Biochemist: The target is an acyl carrier protein from Pedobacter: MEEHKFLINFSKQFDETDPELIKIDTNFRELDEWSSLTALSVMAMSDTEYGVNLTAEDLGKSSTLADIYRIIKGKL

The starting design is an 85-residue minibinder: SREERRLRKLREGLRAAIRAYERGEVDLLRSVLSSPELIKYAPHYVKWMKEDGVKLDESFIKDFMKRLREKAPEVAERVERGEAQ

Backbone model:
């Protein structure tokens, strides 16, 4: 699982957020577009791209994209 | 439009949740159906699942409708009539 590809996949879940704001150390909760809809899109992306069940609990424990990346990678 | 994009994202998320459910992993679907922000789209979920030929367990449907009636009775009424917004 490549970090660069993960960042690209994550950024695709946002329609109005500048991809340049999507970096491994970004706190996704501080993004203006973060919402229950984008959270669902990220969890769906985990299933579609990696075959991993990323739960609402997993996101609740996370602050940065590094946190999400680590969780997904650990479930591969 | 912005709403069309939101509905498209929502439908894609629902499909992913259904795939997980079909594998026996119910947490994502339960999260979608329990979210206060997303529960108002329940009539769309019903329509889309019908269009996609999705079959859910009767007990799962009963639990969903019970929670929907408690949290959003007006939405529950629309779901029971088969309406989407």
């Amino acid at each position: 699982m490549e970090e660069h590809k993960f960042l690209i996949n994550f950024s695709k879940q946002f329609d109005e957020t500048d991809p340049e704001l999507i970096k491994i150390d970004t706190n996704f909760r501080e993004l203006d577009e973060w919402s229950s809809l984008t959270a669902l899109s990220v969890m769906a992306m985990s299933d579609t791209e990696y075959g991993v069940n990323l739960t609402a609990e997993d996101l609740g424990k996370s602050s940065t994209l590094a946190d999400i990346y680590r969780i997904i990678k650990g479930k591969l | 439009s912005r709403e069309e994009r939101r509905l498209r994202k929502l439908r894609e998320g629902l499909r992913a949740a259904i795939r997980a459910y079909e594998r026996g992993e119910v947490d994502l679907l339960r999260s979608v159906l329990s979210s206060p922000e997303l529960i108002k789209y329940a009539p769309h979920y019903v329509k889309w699942m019908k269009e996609d030929g999705v079959k859910l367990d009767e007990s799962f449907i009963k639990d969903f409708m019970k929670r929907l009636r408690e949290k959003a009775p007006e939405v529950a009424e629309r779901v029971e009539r088969g309406e989407a917004q």

Where do they meet?

Structural biologist: The binder covers a largely hydrophobic helical patch made of the target's Leu37, Leu40, Met43 and Ala44. Around it lie the target's Ser36 and acidic Asp15, Glu16, Glu33 and Asp47. Every structure and every effect on binding described here is computed, not measured.

Biochemist: The first mutant changes binder leucine 33 to lysine. Leu33, in helix 2, makes no lasting contact with the target. What happens?

Structural biologist: It is far inferior to the starting design by the score, and the model cannot place it reliably. Leu33 may support the binder's own fold, a job that suits a charged residue poorly.

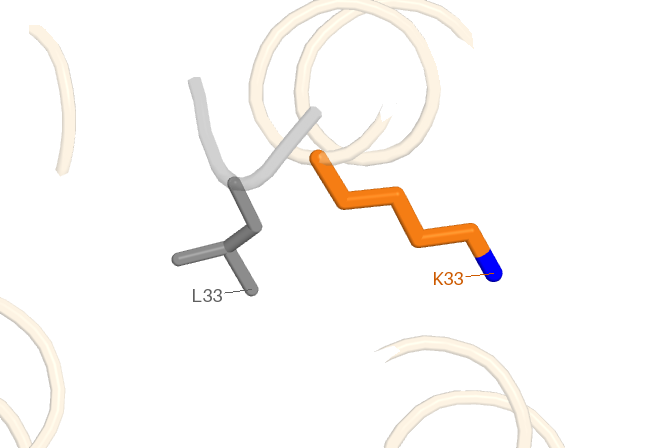
Leucine 33 to lysine, with no target residue near enough to draw; close-ups show the old side chain gray, the new one orange and target residues blue. Each close-up shows one of several predicted models, with close polar atoms joined by dashes; the text goes by what most predictions agree on, which may be fewer bonds.

Biochemist: And glutamate 37 to phenylalanine? Binder Glu37, in helix 3, rests against the target's Ser36 and hydrogen-bonds to it, backbone included.

Structural biologist: By the model, this mutant is much less likely to bind, and its position is uncertain. A bulky ring unable to make those bonds probably fits badly at this polar edge.

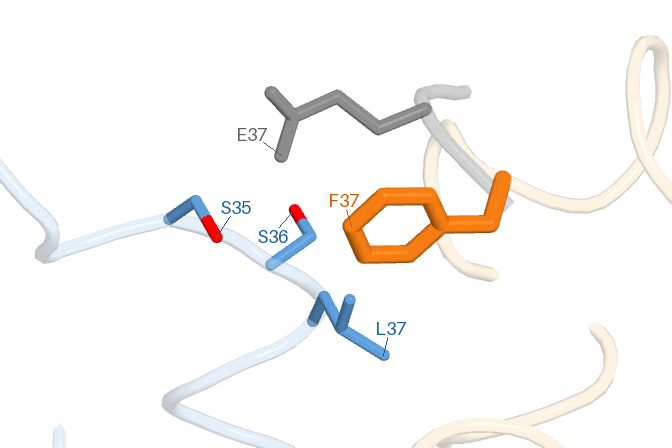
Glutamate 37 to phenylalanine, overlaid on the earlier design's pose, with target Ser35, Ser36 and Leu37.

Biochemist: What about valine 32 to leucine? Val32, in helix 2, touches the target's Leu40.

Structural biologist: The mutant is far superior by the score and becomes the current lead. Leu32 still meets Leu40, and its longer reach probably fills the space better. Binder Leu28 now touches Leu40 too, and binder Asp27 hydrogen-bonds to the target's Ala56 backbone. Meanwhile, binder Lys9 leaves the target's Leu37, and binder Glu37 loses its packing and backbone bond with Ser36.

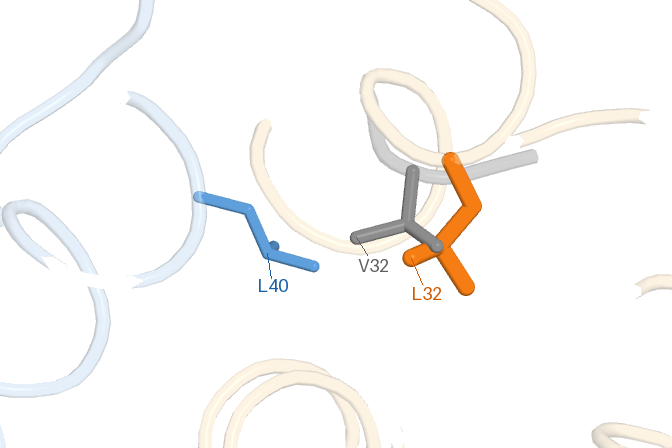
Valine 32 to leucine, beside target Leu40.

Biochemist: Next is glutamate 22 to arginine, in helix 1, where Glu22 has no persistent partner on the target.

Structural biologist: This one is more likely to bind, by the model, and takes over as the current lead. Arg22 has no such partner either. Binder Ser31 gains contact with the target's Met43, while the new Asp27 and Leu28 contacts disappear. The contacts offer no clear explanation, though a more positive binder may suit this acidic target.

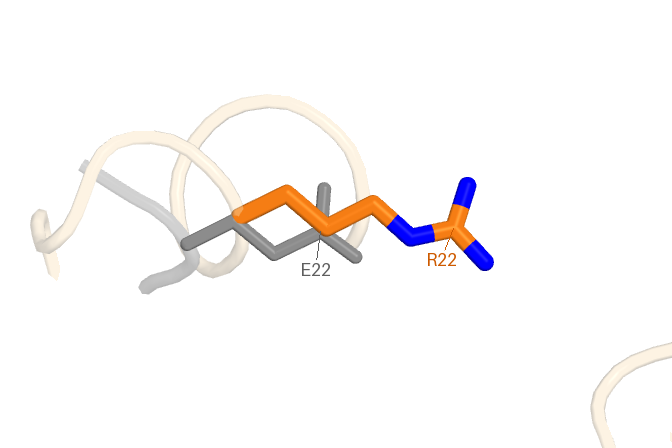
Glutamate 22 to arginine, with no target residue near enough to draw.

Biochemist: How does leucine 32 to arginine fare, given that Leu32 lies against the target's Leu40?

Structural biologist: The score rates it far inferior to the current lead, and no dependable arrangement emerges. Burying a charge against Leu40 is presumably costly, whereas valine and leucine both match that nonpolar surface.

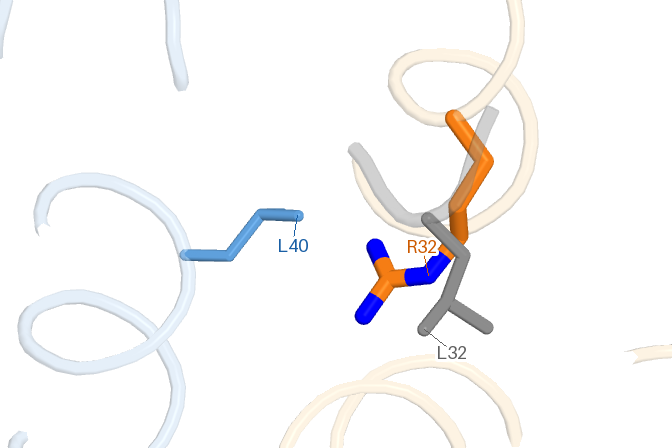
Leucine 32 to arginine, beside target Leu40.

Biochemist: Then serine 31 to alanine? Ser31, in helix 2, touches the target's Met43.

Structural biologist: It is superior by the score, so the current lead now carries Ala31 along with Leu32 and Arg22. The Met43 contact remains. Alanine stays small, sheds a hydroxyl beside a greasy side chain and favors helix formation, any of which could help.

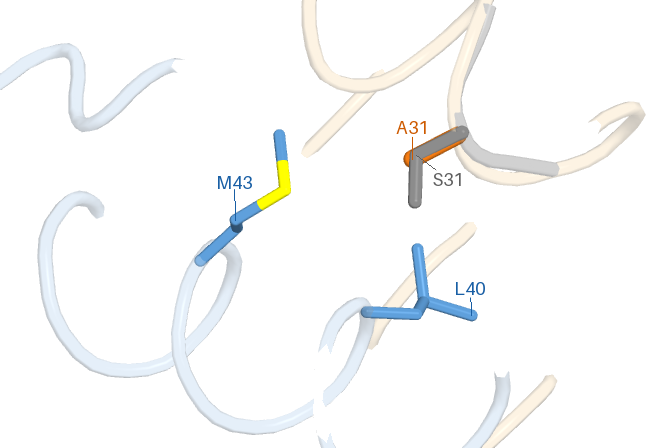
Serine 31 to alanine, with target Leu40 and Met43.

Biochemist: Binder Ser35, in a loop, hydrogen-bonds to the target's Ser36. What does serine 35 to leucine do?

Structural biologist: It leaves the design less likely to bind, by the model. Leu35 only grazes Ser36, so it seems to surrender a hydrogen bond for little in return.

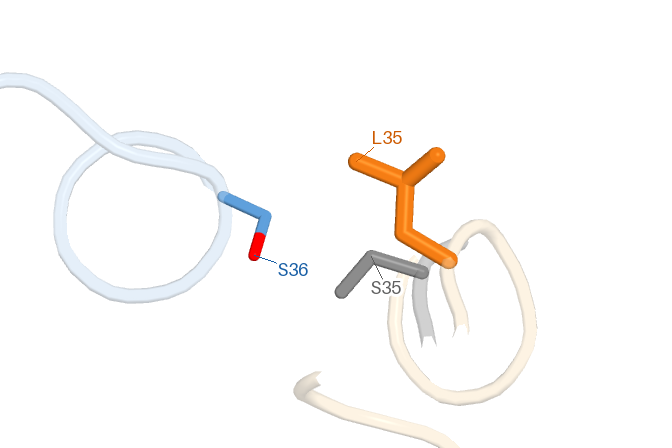
Serine 35 to leucine, beside target Ser36.

Biochemist: Consider aspartate 27 to lysine. Asp27, in helix 2, hydrogen-bonds to the target's Asn53 and sits against both Asn53 and Thr55.

Structural biologist: That mutant is far inferior by the score. Lys27 keeps Thr55 and forms a salt bridge with the target's Glu57, but it loses Asn53, and binder Leu28 leaves the target's Ala44. An exposed salt bridge apparently cannot replace the short aspartate's close fit.

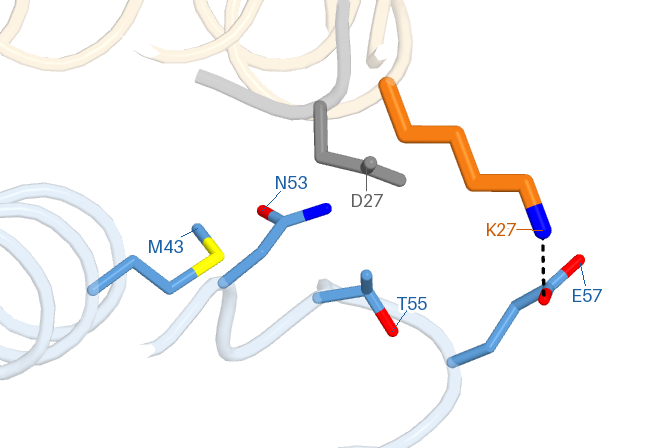
Aspartate 27 to lysine, with target Met43, Asn53, Thr55 and Glu57.

Biochemist: And arginine 2 to tyrosine? Arg2, at the start of helix 1, forms a salt bridge with the target's Glu16.

Structural biologist: By the model, it is about as likely to bind as the current lead, which stays. Tyr2 merely brushes Glu16, suggesting that this peripheral bridge contributes little.

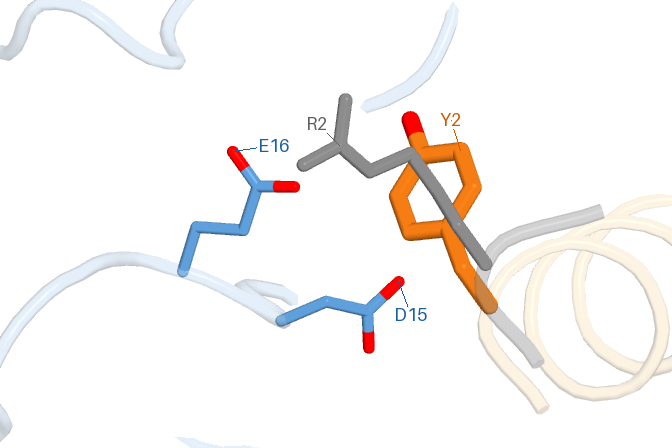
Arginine 2 to tyrosine, with target Asp15 and Glu16.

Biochemist: What of alanine 31 to aspartate, where Ala31 meets the target's Met43?

Structural biologist: The model makes it much less likely to bind. Asp31 hardly reaches the target's Met43 and Ala56. Binder Asp27 loses its Asn53 bond and Thr55 contact, and binder Arg5 loses packing with Asp15. Binder Leu28 and Glu37 regain contacts with Leu40 and Ser36, respectively. A carboxylate beside methionine probably unsettles the fit.

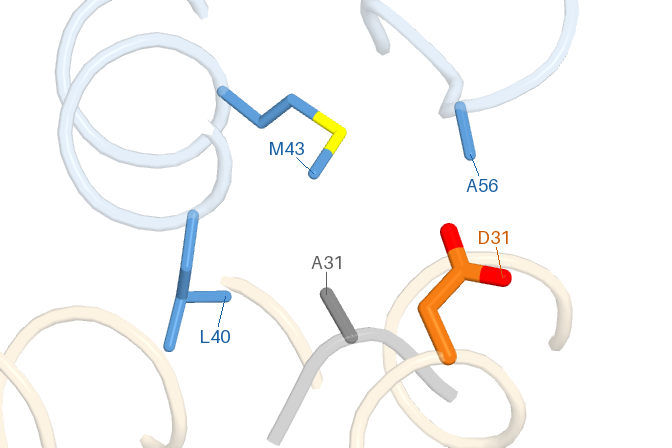
Alanine 31 to aspartate, with target Leu40, Met43 and Ala56.

Biochemist: Now alanine 16 to aspartate. Ala16, in helix 1, nestles against the target's Ala44 and Asp47.

Structural biologist: By the score it is far inferior, and the model finds no convincing placement. The likely trouble is a larger, negative side chain in a tight spot beside the negative Asp47.

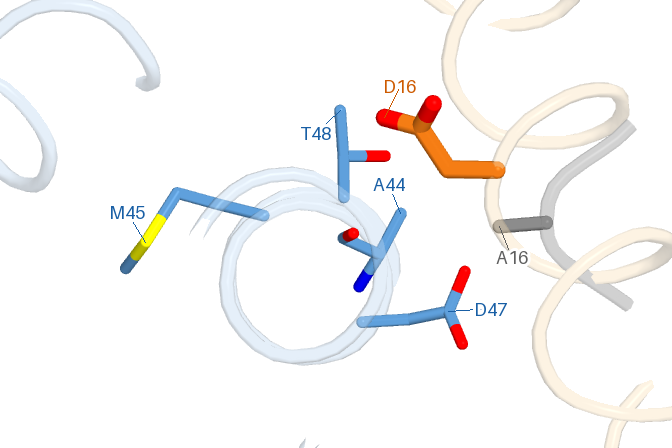
Alanine 16 to aspartate, overlaid on the earlier design's pose, with target Ala44, Met45, Asp47 and Thr48.

Biochemist: Arg5, in helix 1, lies along the target's Asp15 and forms salt bridges with it and Glu16. What follows from arginine 5 to glycine?

Structural biologist: The score is essentially unchanged. Gly5 has only a faint contact with Asp15, while binder Lys9 trades its bond to the target's Gln13 backbone for contact with Ser41. Arg5's bridges look dispensable, perhaps because water competes for them.

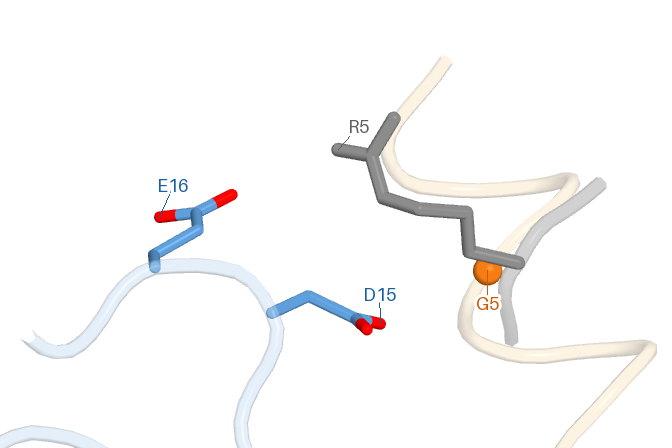
Arginine 5 to glycine, with target Asp15 and Glu16.

Biochemist: How about alanine 31 to leucine, again at the contact with the target's Met43?

Structural biologist: This mutant is much less likely to bind, by the model. Leu31 only skims the target's Leu40, Met43 and Ala56, and binder Asp27 and Arg5 lose the same contacts as with Asp31. Binder Lys9, Glu25 and Glu37 gain interactions with the target's Lys12, Asn53 and Leu37, respectively. Taken together, the variants suggest that position 31 has room only for a small side chain, even if a larger one is hydrophobic.

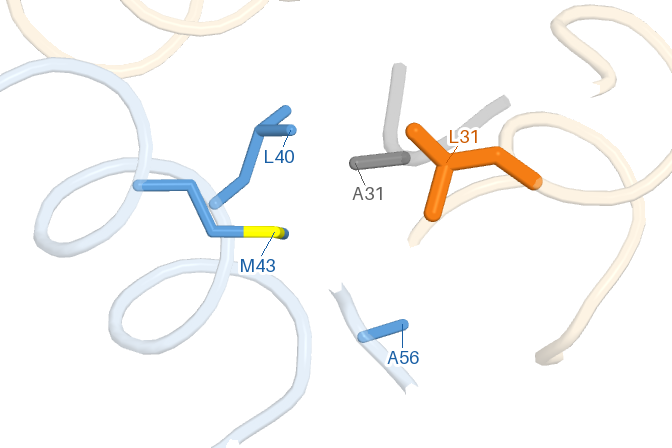
Alanine 31 to leucine, with target Leu40, Met43 and Ala56.

Biochemist: And arginine 5 to glutamate, reversing the charge that pairs with the target's Asp15 and Glu16?

Structural biologist: It comes out about level with the current lead by the score. Glu5 still touches Asp15 despite their like charges. As with glycine, the position seems tolerant.

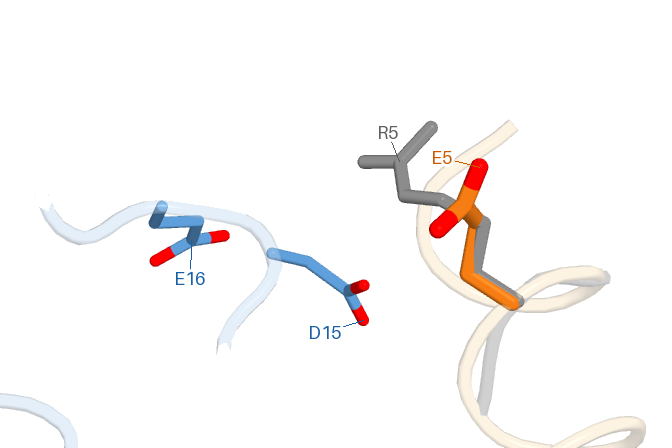
Arginine 5 to glutamate, with target Asp15 and Glu16.

Biochemist: Binder Glu25, in a loop, leans on the target's Asn53. What does glutamate 25 to arginine change?

Structural biologist: Very little: by the model, binding is about equally likely. Arg25 keeps the Asn53 contact, which may depend more on a long side chain than on charge.

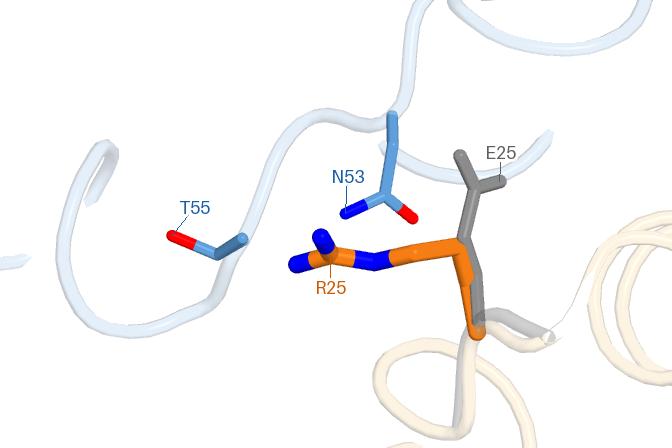
Glutamate 25 to arginine, with target Asn53 and Thr55.

Biochemist: What about lysine 9 to glutamine? Lys9, in helix 1, bonds to the target's Gln13 backbone, pairs with Asp15 and touches Leu37.

Structural biologist: The score shows no real difference, so the current lead stands. Gln9 keeps the Gln13 and Leu37 contacts and swaps the salt bridge for a hydrogen bond to the target's Ser41. A long hydrogen-bond donor appears sufficient.

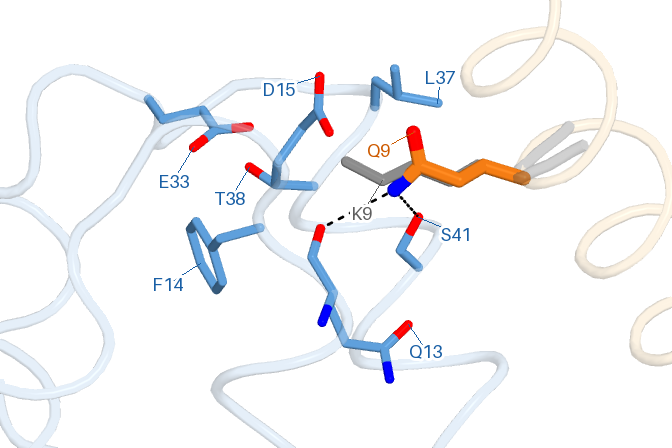
Lysine 9 to glutamine, with target Gln13, Phe14, Asp15, Glu33, Leu37, Thr38 and Ser41.

Biochemist: And glutamate 25 to aspartate, shortening the side chain that rests on the target's Asn53?

Structural biologist: That is inferior by the score. Asp25 hydrogen-bonds to Asn53, but binder Asp27 loses its own bond there and gains one to the target's Ala56 backbone, while binder Leu28 leaves Ala44. Unlike glutamate or arginine, the short aspartate may compete with Asp27 and shift helix 2.

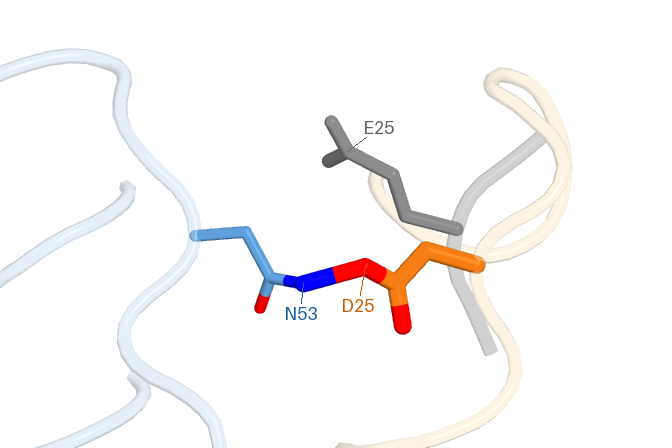
Glutamate 25 to aspartate, beside target Asn53.

Biochemist: Which design is best overall?

Structural biologist: The one combining valine 32 to leucine, glutamate 22 to arginine and serine 31 to alanine. It is far superior to the start by the score, and its predicted interface is confident. Its sequence is: SREERRLRKLREGLRAAIRAYRRGEVDLLRALLSSPELIKYAPHYVKWMKEDGVKLDESFIKDFMKRLREKAPEVAERVERGEAQ

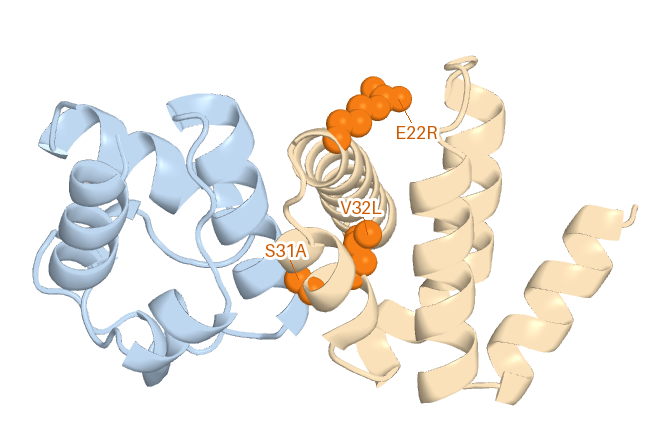
The final complex, with the target pale blue, the binder pale orange and the side chains that differ from the start as orange spheres.

Biochemist: So what does this target want from a binder?

Structural biologist: The predictions favor a snug nonpolar center: leucine at binder position 32 against the target's Leu40, and small alanines at 31 and 16 against Met43 and Ala44. Binder Leu10, Leu28 and Leu38 add packing, and Arg19 and Arg23 pair with the target's Asp47, though no mutant tests these.

At the rim, the predictions favor binder Asp27 bonding to the target's Asn53 and binder Ser35 bonding to Ser36. Away from direct contact, they prefer Arg22 and Leu33. Binder positions 2, 5 and 9 tolerate the replacements tried, and 25 accepts either long side chain. They disfavor charge at 32 or 33, aspartate at 16, 25 or 31, lysine at 27, and bulky hydrophobic residues at 31, 35 or 37.